# Interface Changes in a Minibinder Modelled Against Serratia MutT

## The starting design and its contacts

The target was the mutator MutT protein from Serratia, a member of an enzyme family that clears oxidized nucleotides from the DNA precursor pool. The binder was an 80-residue minibinder. Every structure and outcome below was computed from a structural model; the effects are plausible, but none has been verified by experiment.

Target sequence: MLFKFTHSSGALAGQSYWATPGGGVEQGESYKQAAVRELQEETGIVCNEVGQCVAQRNFEMMLTNGEMVEAQEKFYVVRVRHREINTDRWSGEEKRVISEHHWWSIEELRTTDEIVYPQNIAEILESI

Starting design: SSFWSDGEFVVLLRIYSVVSSSGRSGDELLKALADTFKRTYIDGDGDDDDNLAGLSDEQRLQRPVFLQHAYLRYQRKEDQ

The predicted pose of the binder on its target:
Amino acid sequence: MLFKFTHSSGALAGQSYWATPGGGVEQGESYKQAAVRELQEETGIVCNEVGQCVAQRNFEMMLTNGEMVEAQEKFYVVRVRHREINTDRWSGEEKRVISEHHWWSIEELRTTDEIVYPQNIAEILESI
Amino acid sequence: SSFWSDGEFVVLLRIYSVVSSSGRSGDELLKALADTFKRTYIDGDGDDDDNLAGLSDEQRLQRPVFLQHAYLRYQRKEDQ
């Protein structure tokens, strides 16, 4: 399942991309705890567990204030039997920029001309 | 190989942690990430061409996608 982000203004205006749900680890939280929390916050889906980390990447970036940050991203899989999502916990900004959600098949991911993040998502999903 | 049961659907979750050269963390770092997104993509003209030179399409999306999620997370905290 992916969210479509669509921008109508600013520097990203006219751009759209599909991305995995997720977010940042909070203080005192494990990656798995953050996965459970972010899943509920963004989709309303409640689960007792997440799978093992199935992919990982690291990168650096510079902020506008000159500060350098290093990010570690870990990917987790949750299997569900129902496709219903609840968006009641979305911020006003999320409601403005998230235009769609879709339950992609692997075949759809391999053949789409749309921008999907991460780009190797079909490979990740086949490895699980 | 992967085996999908009939009637099962998958959510792939992207979870991140960040370390800053300034030593800031937590909500201060989240705000700094959100401010960078706002200044660059909402109030500004986007990334500098020098920052984009030689990057693949995936690499070019990494910064705006990452910072946008931090911005959305920050906005969610303010709405609460």

In the modelled complex, the binder's strand 1 (F9 to V19) paired through its backbone with the target strand running from E70 to V80, and also met P21, G23 and V25. Its side chains L12, L13 and I15 reached hydrophobic target residues, including F75, I121, L39 and A35. The binder's helix 3 crossed a mixed surface: aromatic and nonpolar near F5, Y17, F59 and M61, then acidic around E26, E41, E93 and E94. Helix 1 added smaller contacts near L63 and T64.

## Strand 1 and the two helices beside it

Step 1 combined A32S, Q62T and Q68N. In the reference, A32 lay loosely near target L63 and E67, Q62 packed against F59, and Q68 hydrogen-bonded to H7 and Y17. The grip of the A32S/Q62T/Q68N variant on the target was predicted to neither tighten nor loosen, so the reference stood. N68 kept its hydrogen bond to Y17 but lost the one to H7, while T62 stayed on F59 and added a hydrogen bond to R57. These small polar exchanges probably offset one another.

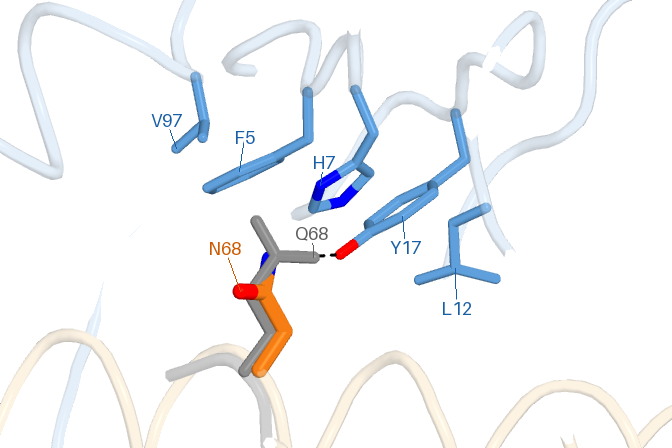
Close-up of Q68N, with the old side chain in gray, the new one in orange and target residues F5, H7, L12, Y17 and V97 in blue. In every panel, a dashed line is a polar contact in that particular model; the discussion ignores those that don't recur across predictions.

Step 2 combined F3Y, L12I and L29V. L12 sat in a greasy pocket formed by T20, F75, I121 and I124. F3 had no lasting target contact, and L29 only brushed E67 and V69. The effect of F3Y/L12I/L29V was predicted to be neutral for binding, and the reference was retained. I12 still packed on T20, F75 and I121, exchanging I124 for L125. Isoleucine is as nonpolar as leucine and similar in size, which may be why the pocket accepted it.

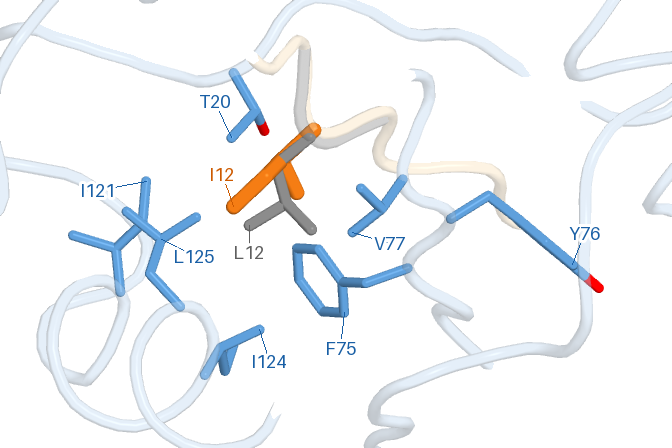
Close-up of L12I among target residues T20, F75, Y76, V77, I121, I124 and L125.

Step 3 returned to position 12 with L12Y, alongside R39L and R76L. R39 packed on T64. R76 formed salt bridges with the acidic residues E38, E41, E42 and E94, although it also lay near the like-charged R37. What happened to binding with L12Y/R39L/R76L, according to the model, was that it went down by a large margin; the reference did not change. Y12 kept T20 and I121 but lost F75 and I124, L39 and L76 had no steady target contact, and the whole pose shifted. Losing a positive charge among so many acids probably contributed, but the three mutations cannot be separated.

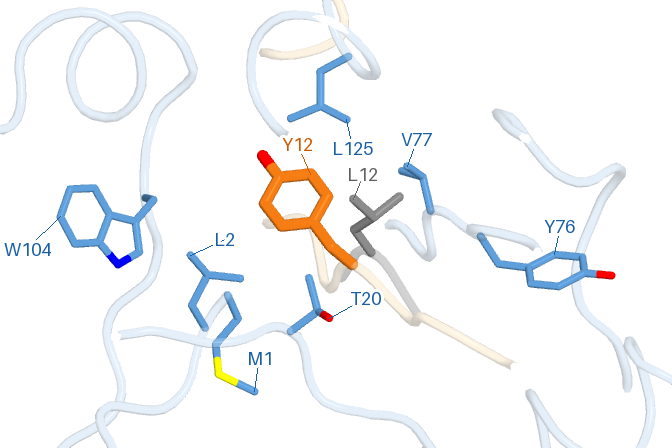
Close-up of L12Y with target residues M1, L2, T20, Y76, V77, W104 and L125.

Step 4 joined F9M, L72V and R73F. F9 packed on R81, H82, R83 and W103 while its backbone paired with V80. L72 packed on F5, E93, E94 and V97, and R73 made salt bridges with E26 and E41. The grip of the F9M/L72V/R73F variant was predicted to loosen greatly, leaving the reference in place. The model did not settle on a reliable placement for this variant, so its new contacts cannot be read. Replacing a basic residue with a nonpolar one beside two acids is a plausible part of the cause, no more.

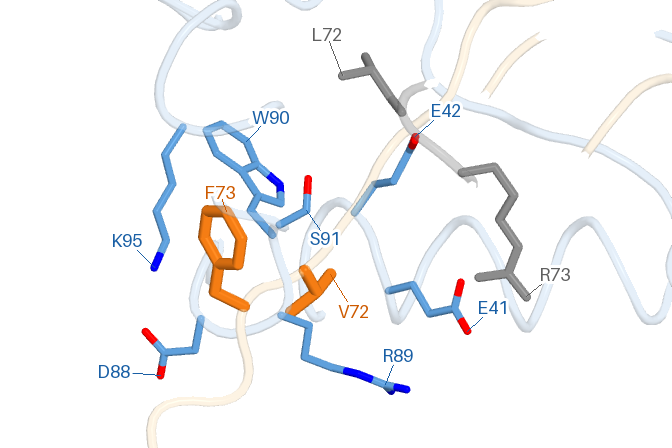
Close-up of R73F and L72V, laid onto the earlier design's pose, near target residues E41, E42, D88, R89, W90, S91 and K95.

## The middle of strand 1

Step 5 tested R14F, Y16F and Q62R. R14 packed on E73, F75 and Y117 and formed a salt bridge with E73. Y16 lay on G23, G24 and E73, and Q62 lay on F59. The effect of R14F/Y16F/Q62R was predicted to be neutral for binding, so the reference carried on. Both phenylalanines kept their backbone pairing, F14 stayed on E73 and F75, and F16 stayed on the two glycines. R62 reached Y117 but came close to R57, which has the same charge. Retained aromatic packing at position 16 may have helped balance the lost salt bridge.

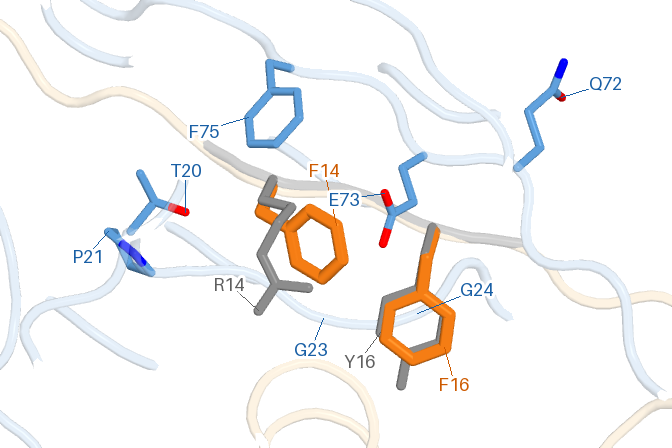
Close-up of R14F and Y16F with target residues T20, P21, G23, G24, Q72, E73 and F75.

Step 6 placed Y16I with L33Y and L61I. In the reference Y16 packed on G23, G24 and E73, L33 on L63, and L61 on Y117. What happened to binding with Y16I/L33Y/L61I was, by prediction, a steep drop, and the reference was kept. I16 held its backbone pairing and E73 but no longer packed on the glycines. Y33 gained V69, I61 lost Y117, and nearby S17 lost its hydrogen bonds to Y31. Because Y16F had been part of a neutral step, the loss of an aromatic ring is a reasonable suspect, though not an isolated one.

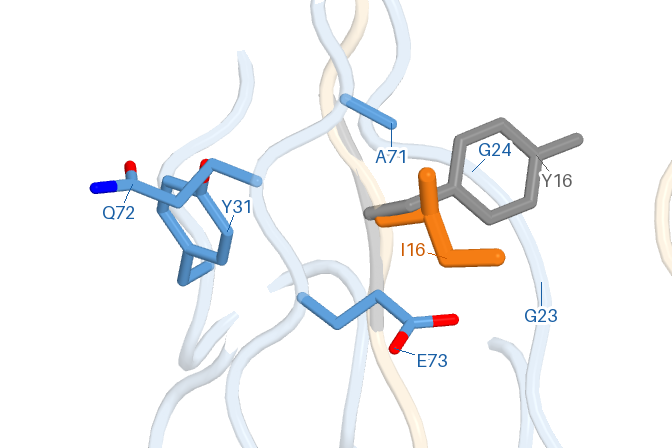
Close-up of Y16I with target residues G23, G24, Y31, A71, Q72 and E73.

Step 7 brought together R14N, Q68R and D79E. R14 had its salt bridge with E73, Q68 its hydrogen bonds to H7 and Y17, and D79 its packing on S91 and hydrogen bond to the backbone of G92. The grip of the R14N/Q68R/D79E variant was predicted to tighten, and this variant became the new reference. N14 hydrogen-bonded to T20 and E73, giving up Y117. R68 kept both hydrogen bonds and also packed on F5, E79 repeated the contacts of D79, and Y16 gained F59 and a hydrogen bond to E73. The longer side chain at position 68 may have helped by reaching more of the surface, but the gain belongs to the set.

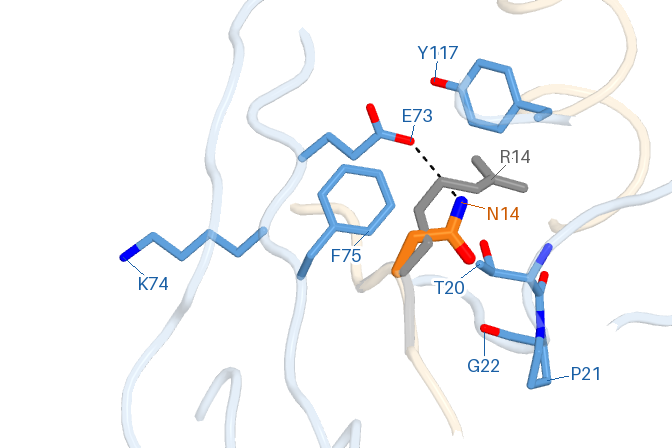
Close-up of R14N with target residues T20, P21, G22, E73, K74, F75 and Y117.

Step 8 applied I15W, E58S and R73Q to that reference. I15 filled a pocket lined by Y31, A34, A35, E38 and Y76. E58 made a salt bridge with R57, and R73 made salt bridges with E26, E38 and E41. The effect of I15W/E58S/R73Q was predicted to be strongly unfavorable for binding; the reference from step 7 remained. Of the pocket contacts, W15 kept only Y76. S58 hardly met Q119, and Q73 moved to G24. Tryptophan is much larger than isoleucine and probably fitted the pocket poorly, while the other two mutations removed salt bridges.

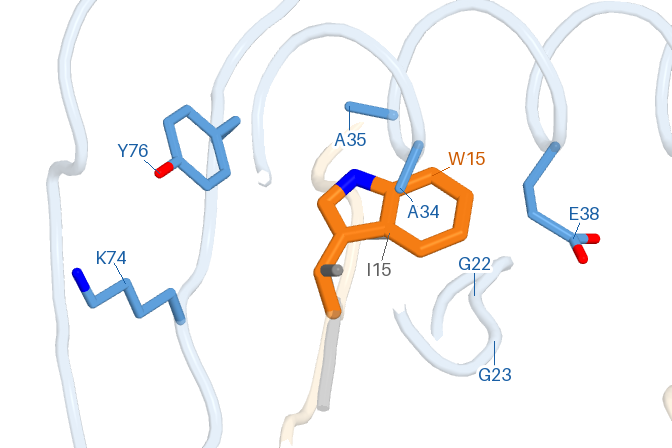
Close-up of I15W with target residues G22, G23, A34, A35, E38, K74 and Y76.

## The L12 pocket, strand 1 and the middle of helix 3

Step 9 comprised L12N, S21N and R76N. L12 still occupied its pocket of T20, F75, I121 and I124. S21 bonded and packed on M68, and R76 packed on E41, bridged to E94 and hydrogen-bonded to the backbone of R89. What happened to binding with L12N/S21N/R76N was that it was predicted to go down, and the reference held. N12 touched only I121, N21 matched the serine's contacts, and N76 exchanged its earlier partners for a hydrogen bond to S91. A polar side chain in a nonpolar pocket, together with a lost positive charge near acids, would fit this result.

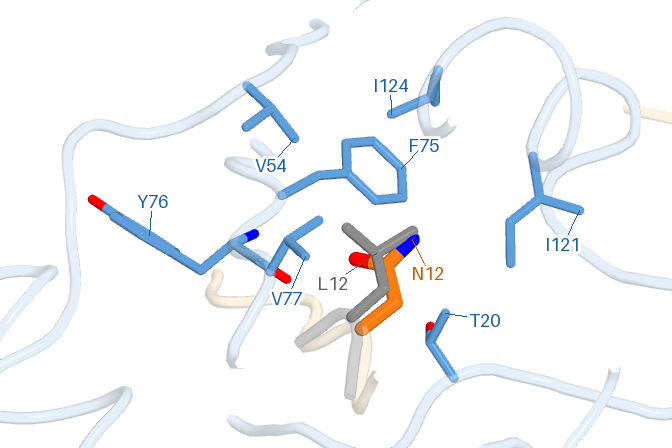
Close-up of L12N with target residues T20, V54, F75, Y76, V77, I121 and I124.

Step 10 paired S17Q with F3I and R39L. S17 packed on Y31 and its backbone paired with Q72, while F3 and R39 had only faint contacts, with I106 and E126 and with T64 respectively. The grip of the F3I/S17Q/R39L variant was predicted to loosen, and the reference was unchanged. Q17 kept the serine's contacts and added a hydrogen bond to Y31, I3 packed on I128, and L39 stayed as loosely placed as the arginine. The contacts at the mutated positions do not explain the decline.

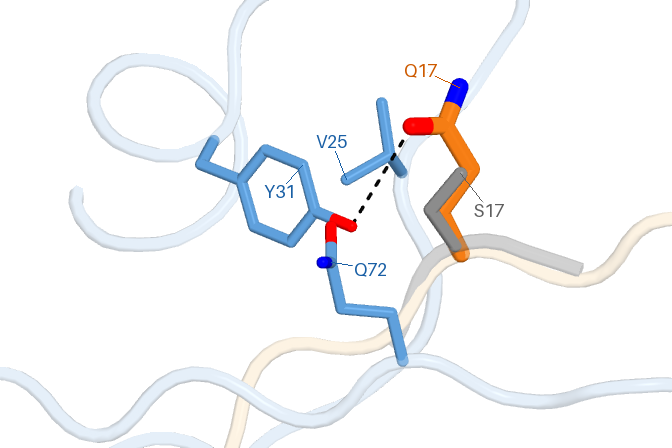
Close-up of S17Q with target residues V25, Y31 and Q72.

Step 11 included S20E, Q62A and P64Y. S20 hydrogen-bonded to E67, Q62 packed on F59 and Y117, and P64 packed on L12. The effect of S20E/Q62A/P64Y was predicted to be neutral for binding, so the reference did not move. Y64 hydrogen-bonded to H7 and packed on H7, L12 and Y17. A62 lost F59, and E20 faced the like-charged E67. The new aromatic contacts at position 64 may have offset those losses.

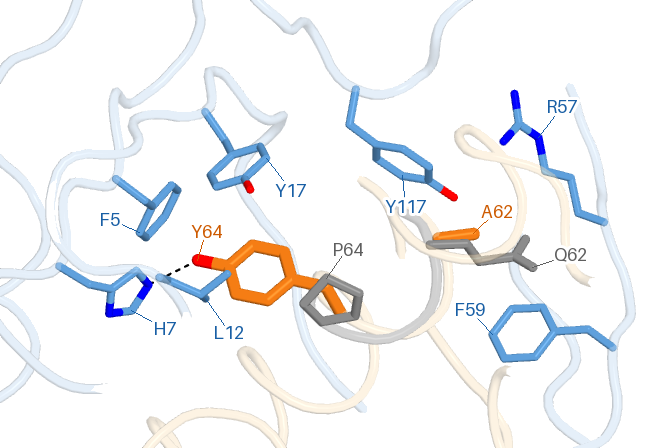
Close-up of P64Y and Q62A with target residues F5, H7, L12, Y17, R57, F59 and Y117.

Step 12 brought N14F, R39A and Q62R. N14 hydrogen-bonded to T20 and E73, R39 hovered near T64, and Q62 packed on F59 and Y117. What happened to binding with N14F/R39A/Q62R was a predicted decrease, and the reference stayed. F14 gained Y117 but lost both side-chain hydrogen bonds, and A39 touched nothing steadily. R62 formed a salt bridge with E73 yet again lay close to R57. Phenylalanine's inability to replace asparagine's hydrogen bonds is a likely factor, not a proven one.

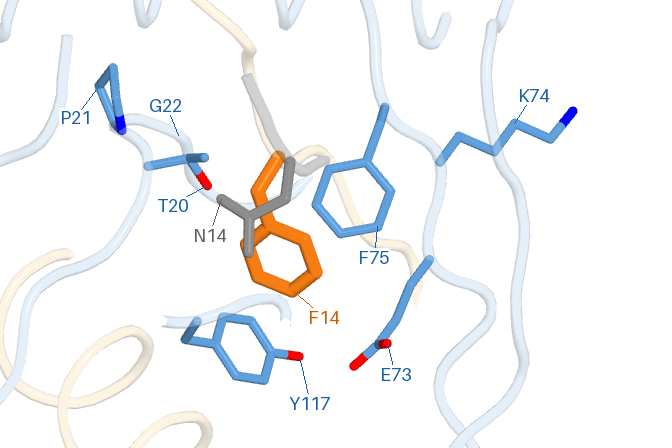
Close-up of N14F with target residues T20, P21, G22, E73, K74, F75 and Y117.

Step 13 comprised N14H, F66L and Q75K. N14 was bonded as before, F66 packed on F59, M61 and A71, and Q75 packed on E93. The grip of the N14H/F66L/Q75K variant was predicted to neither tighten nor loosen, and the reference persisted. H14 kept the hydrogen bond to E73 but not the one to T20. L66 retained only F59, and K75 still packed on E93. Histidine, also polar, preserved part of asparagine's role, which may have limited the damage.

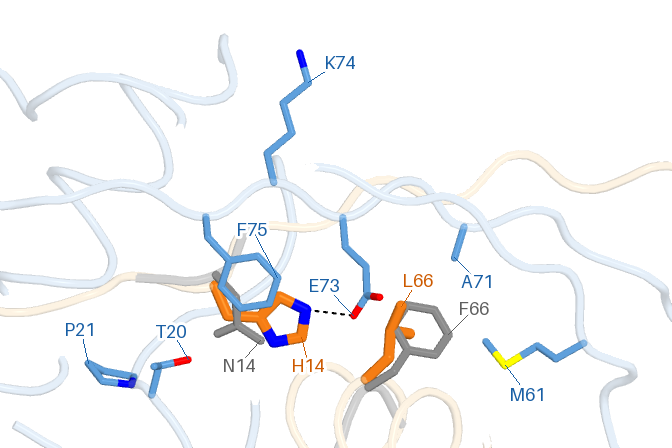
Close-up of N14H and F66L with target residues T20, P21, M61, A71, E73, K74 and F75.

## The loops and the outer face of helix 3

Step 14 joined E8V, R24K and H69N. E8 packed on R79, R24 made a salt bridge with E67, and H69 packed on G22 and G23 and hydrogen-bonded to the backbone of G22. The effect of E8V/R24K/H69N was predicted to be unfavorable for binding, so the reference was kept. K24 preserved the salt bridge and V8 still packed on R79, but N69 only grazed the glycines. The smaller side chain at position 69 probably cost some contact, though E8V also removed a negative charge beside R79.

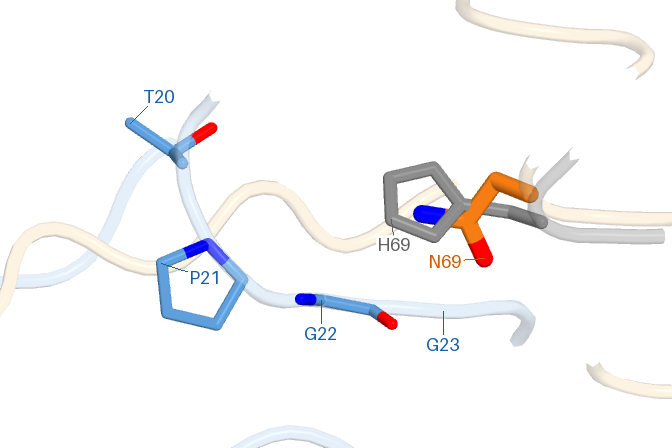
Close-up of H69N with target residues T20, P21, G22 and G23.

Step 15 combined S2N, N14R and N51D. S2 merely skimmed I128, N14 held T20 and E73, and N51 packed on M62 and hydrogen-bonded to its backbone. What happened to binding with S2N/N14R/N51D was that it was expected to go down, with no change of reference. R14 recovered the salt bridge with E73 and the contact with Y117 but lost the hydrogen bond to T20, while D51 and N2 had no steady target contact. The loss of N51's contacts offers one possible reason; the return of arginine at position 14 is another.

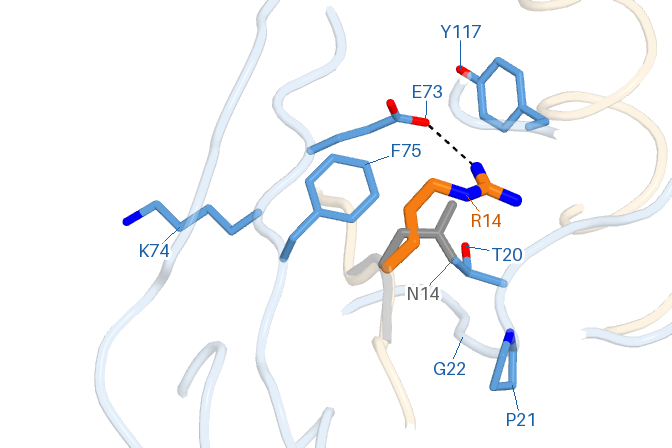
Close-up of N14R with target residues T20, P21, G22, E73, K74, F75 and Y117.

Step 16 paired P64R with S2N and S5R. P64 packed on L12, S2 again skimmed I128, and S5 had no steady contact. The grip of the S2N/S5R/P64R variant was predicted to tighten, and it replaced the reference. R64 hydrogen-bonded to H7 and packed on Y17, and neighboring R68 now packed on Y17 too. N2 and R5 made no steady contact, though W4 between them packed on I128. The polar, extended arginine probably suited the H7 and Y17 surface better than proline, but the three mutations were not separated.

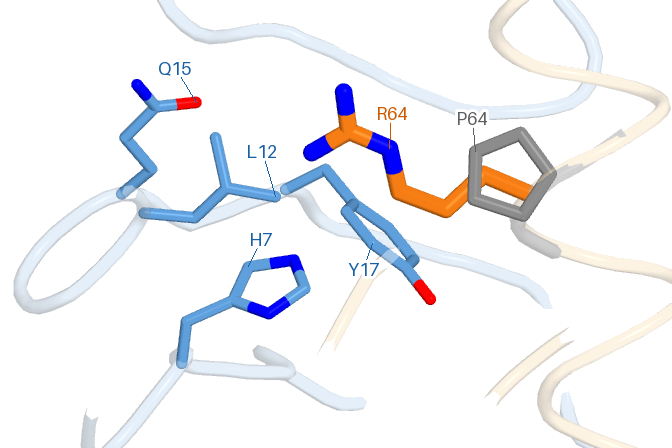
Close-up of P64R with target residues H7, L12, Q15 and Y17.

## The final design

The variant from step 16 was the overall best, and its predicted binding was far better than that of the starting design. It carried S2N, S5R, R14N, P64R, Q68R and D79E.

Final design: SNFWRDGEFVVLLNIYSVVSSSGRSGDELLKALADTFKRTYIDGDGDDDDNLAGLSDEQRLQRRVFLRHAYLRYQRKEEQ

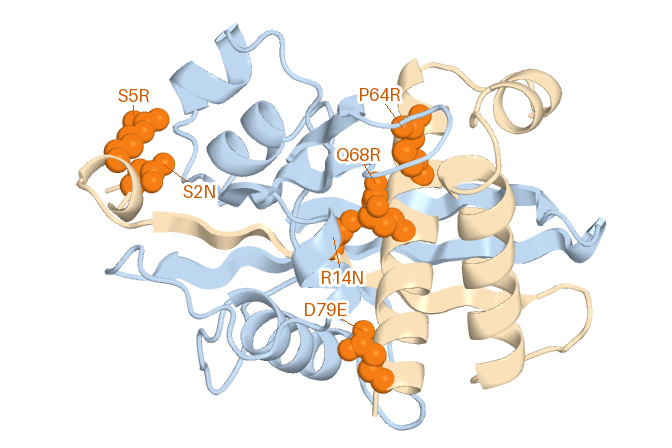
The whole final complex, with the target in pale blue, the binder in pale orange and the side chains that differ from the start shown as orange spheres.

## What this target wants from a binder

The predictions favor a strand that pairs with the target's E70 to V80 strand and places nonpolar side chains at positions 12 and 15. Leucine or isoleucine suited position 12, whereas tyrosine and asparagine appeared there only in losing combinations. Isoleucine at 15 filled its pocket, and tryptophan kept little of that contact. At position 14, a small polar side chain able to reach E73 looked best: asparagine was part of a gain and histidine of a neutral step, while returning to arginine or changing to phenylalanine accompanied losses. An aromatic residue seemed preferable at position 16.

On helix 3, arginines at 64 and 68 suited the surface around H7 and Y17, and basic residues at 73 and 76 suited the acids E26, E38, E41 and E94. Histidine at 69 is worth keeping for its contacts with G22 and G23. The predictions advise against removing those positive charges, overfilling the pocket at 15 or placing polar groups in the pocket at 12. Because mutations were always tested in groups, these are preferences to test one at a time, not settled rules.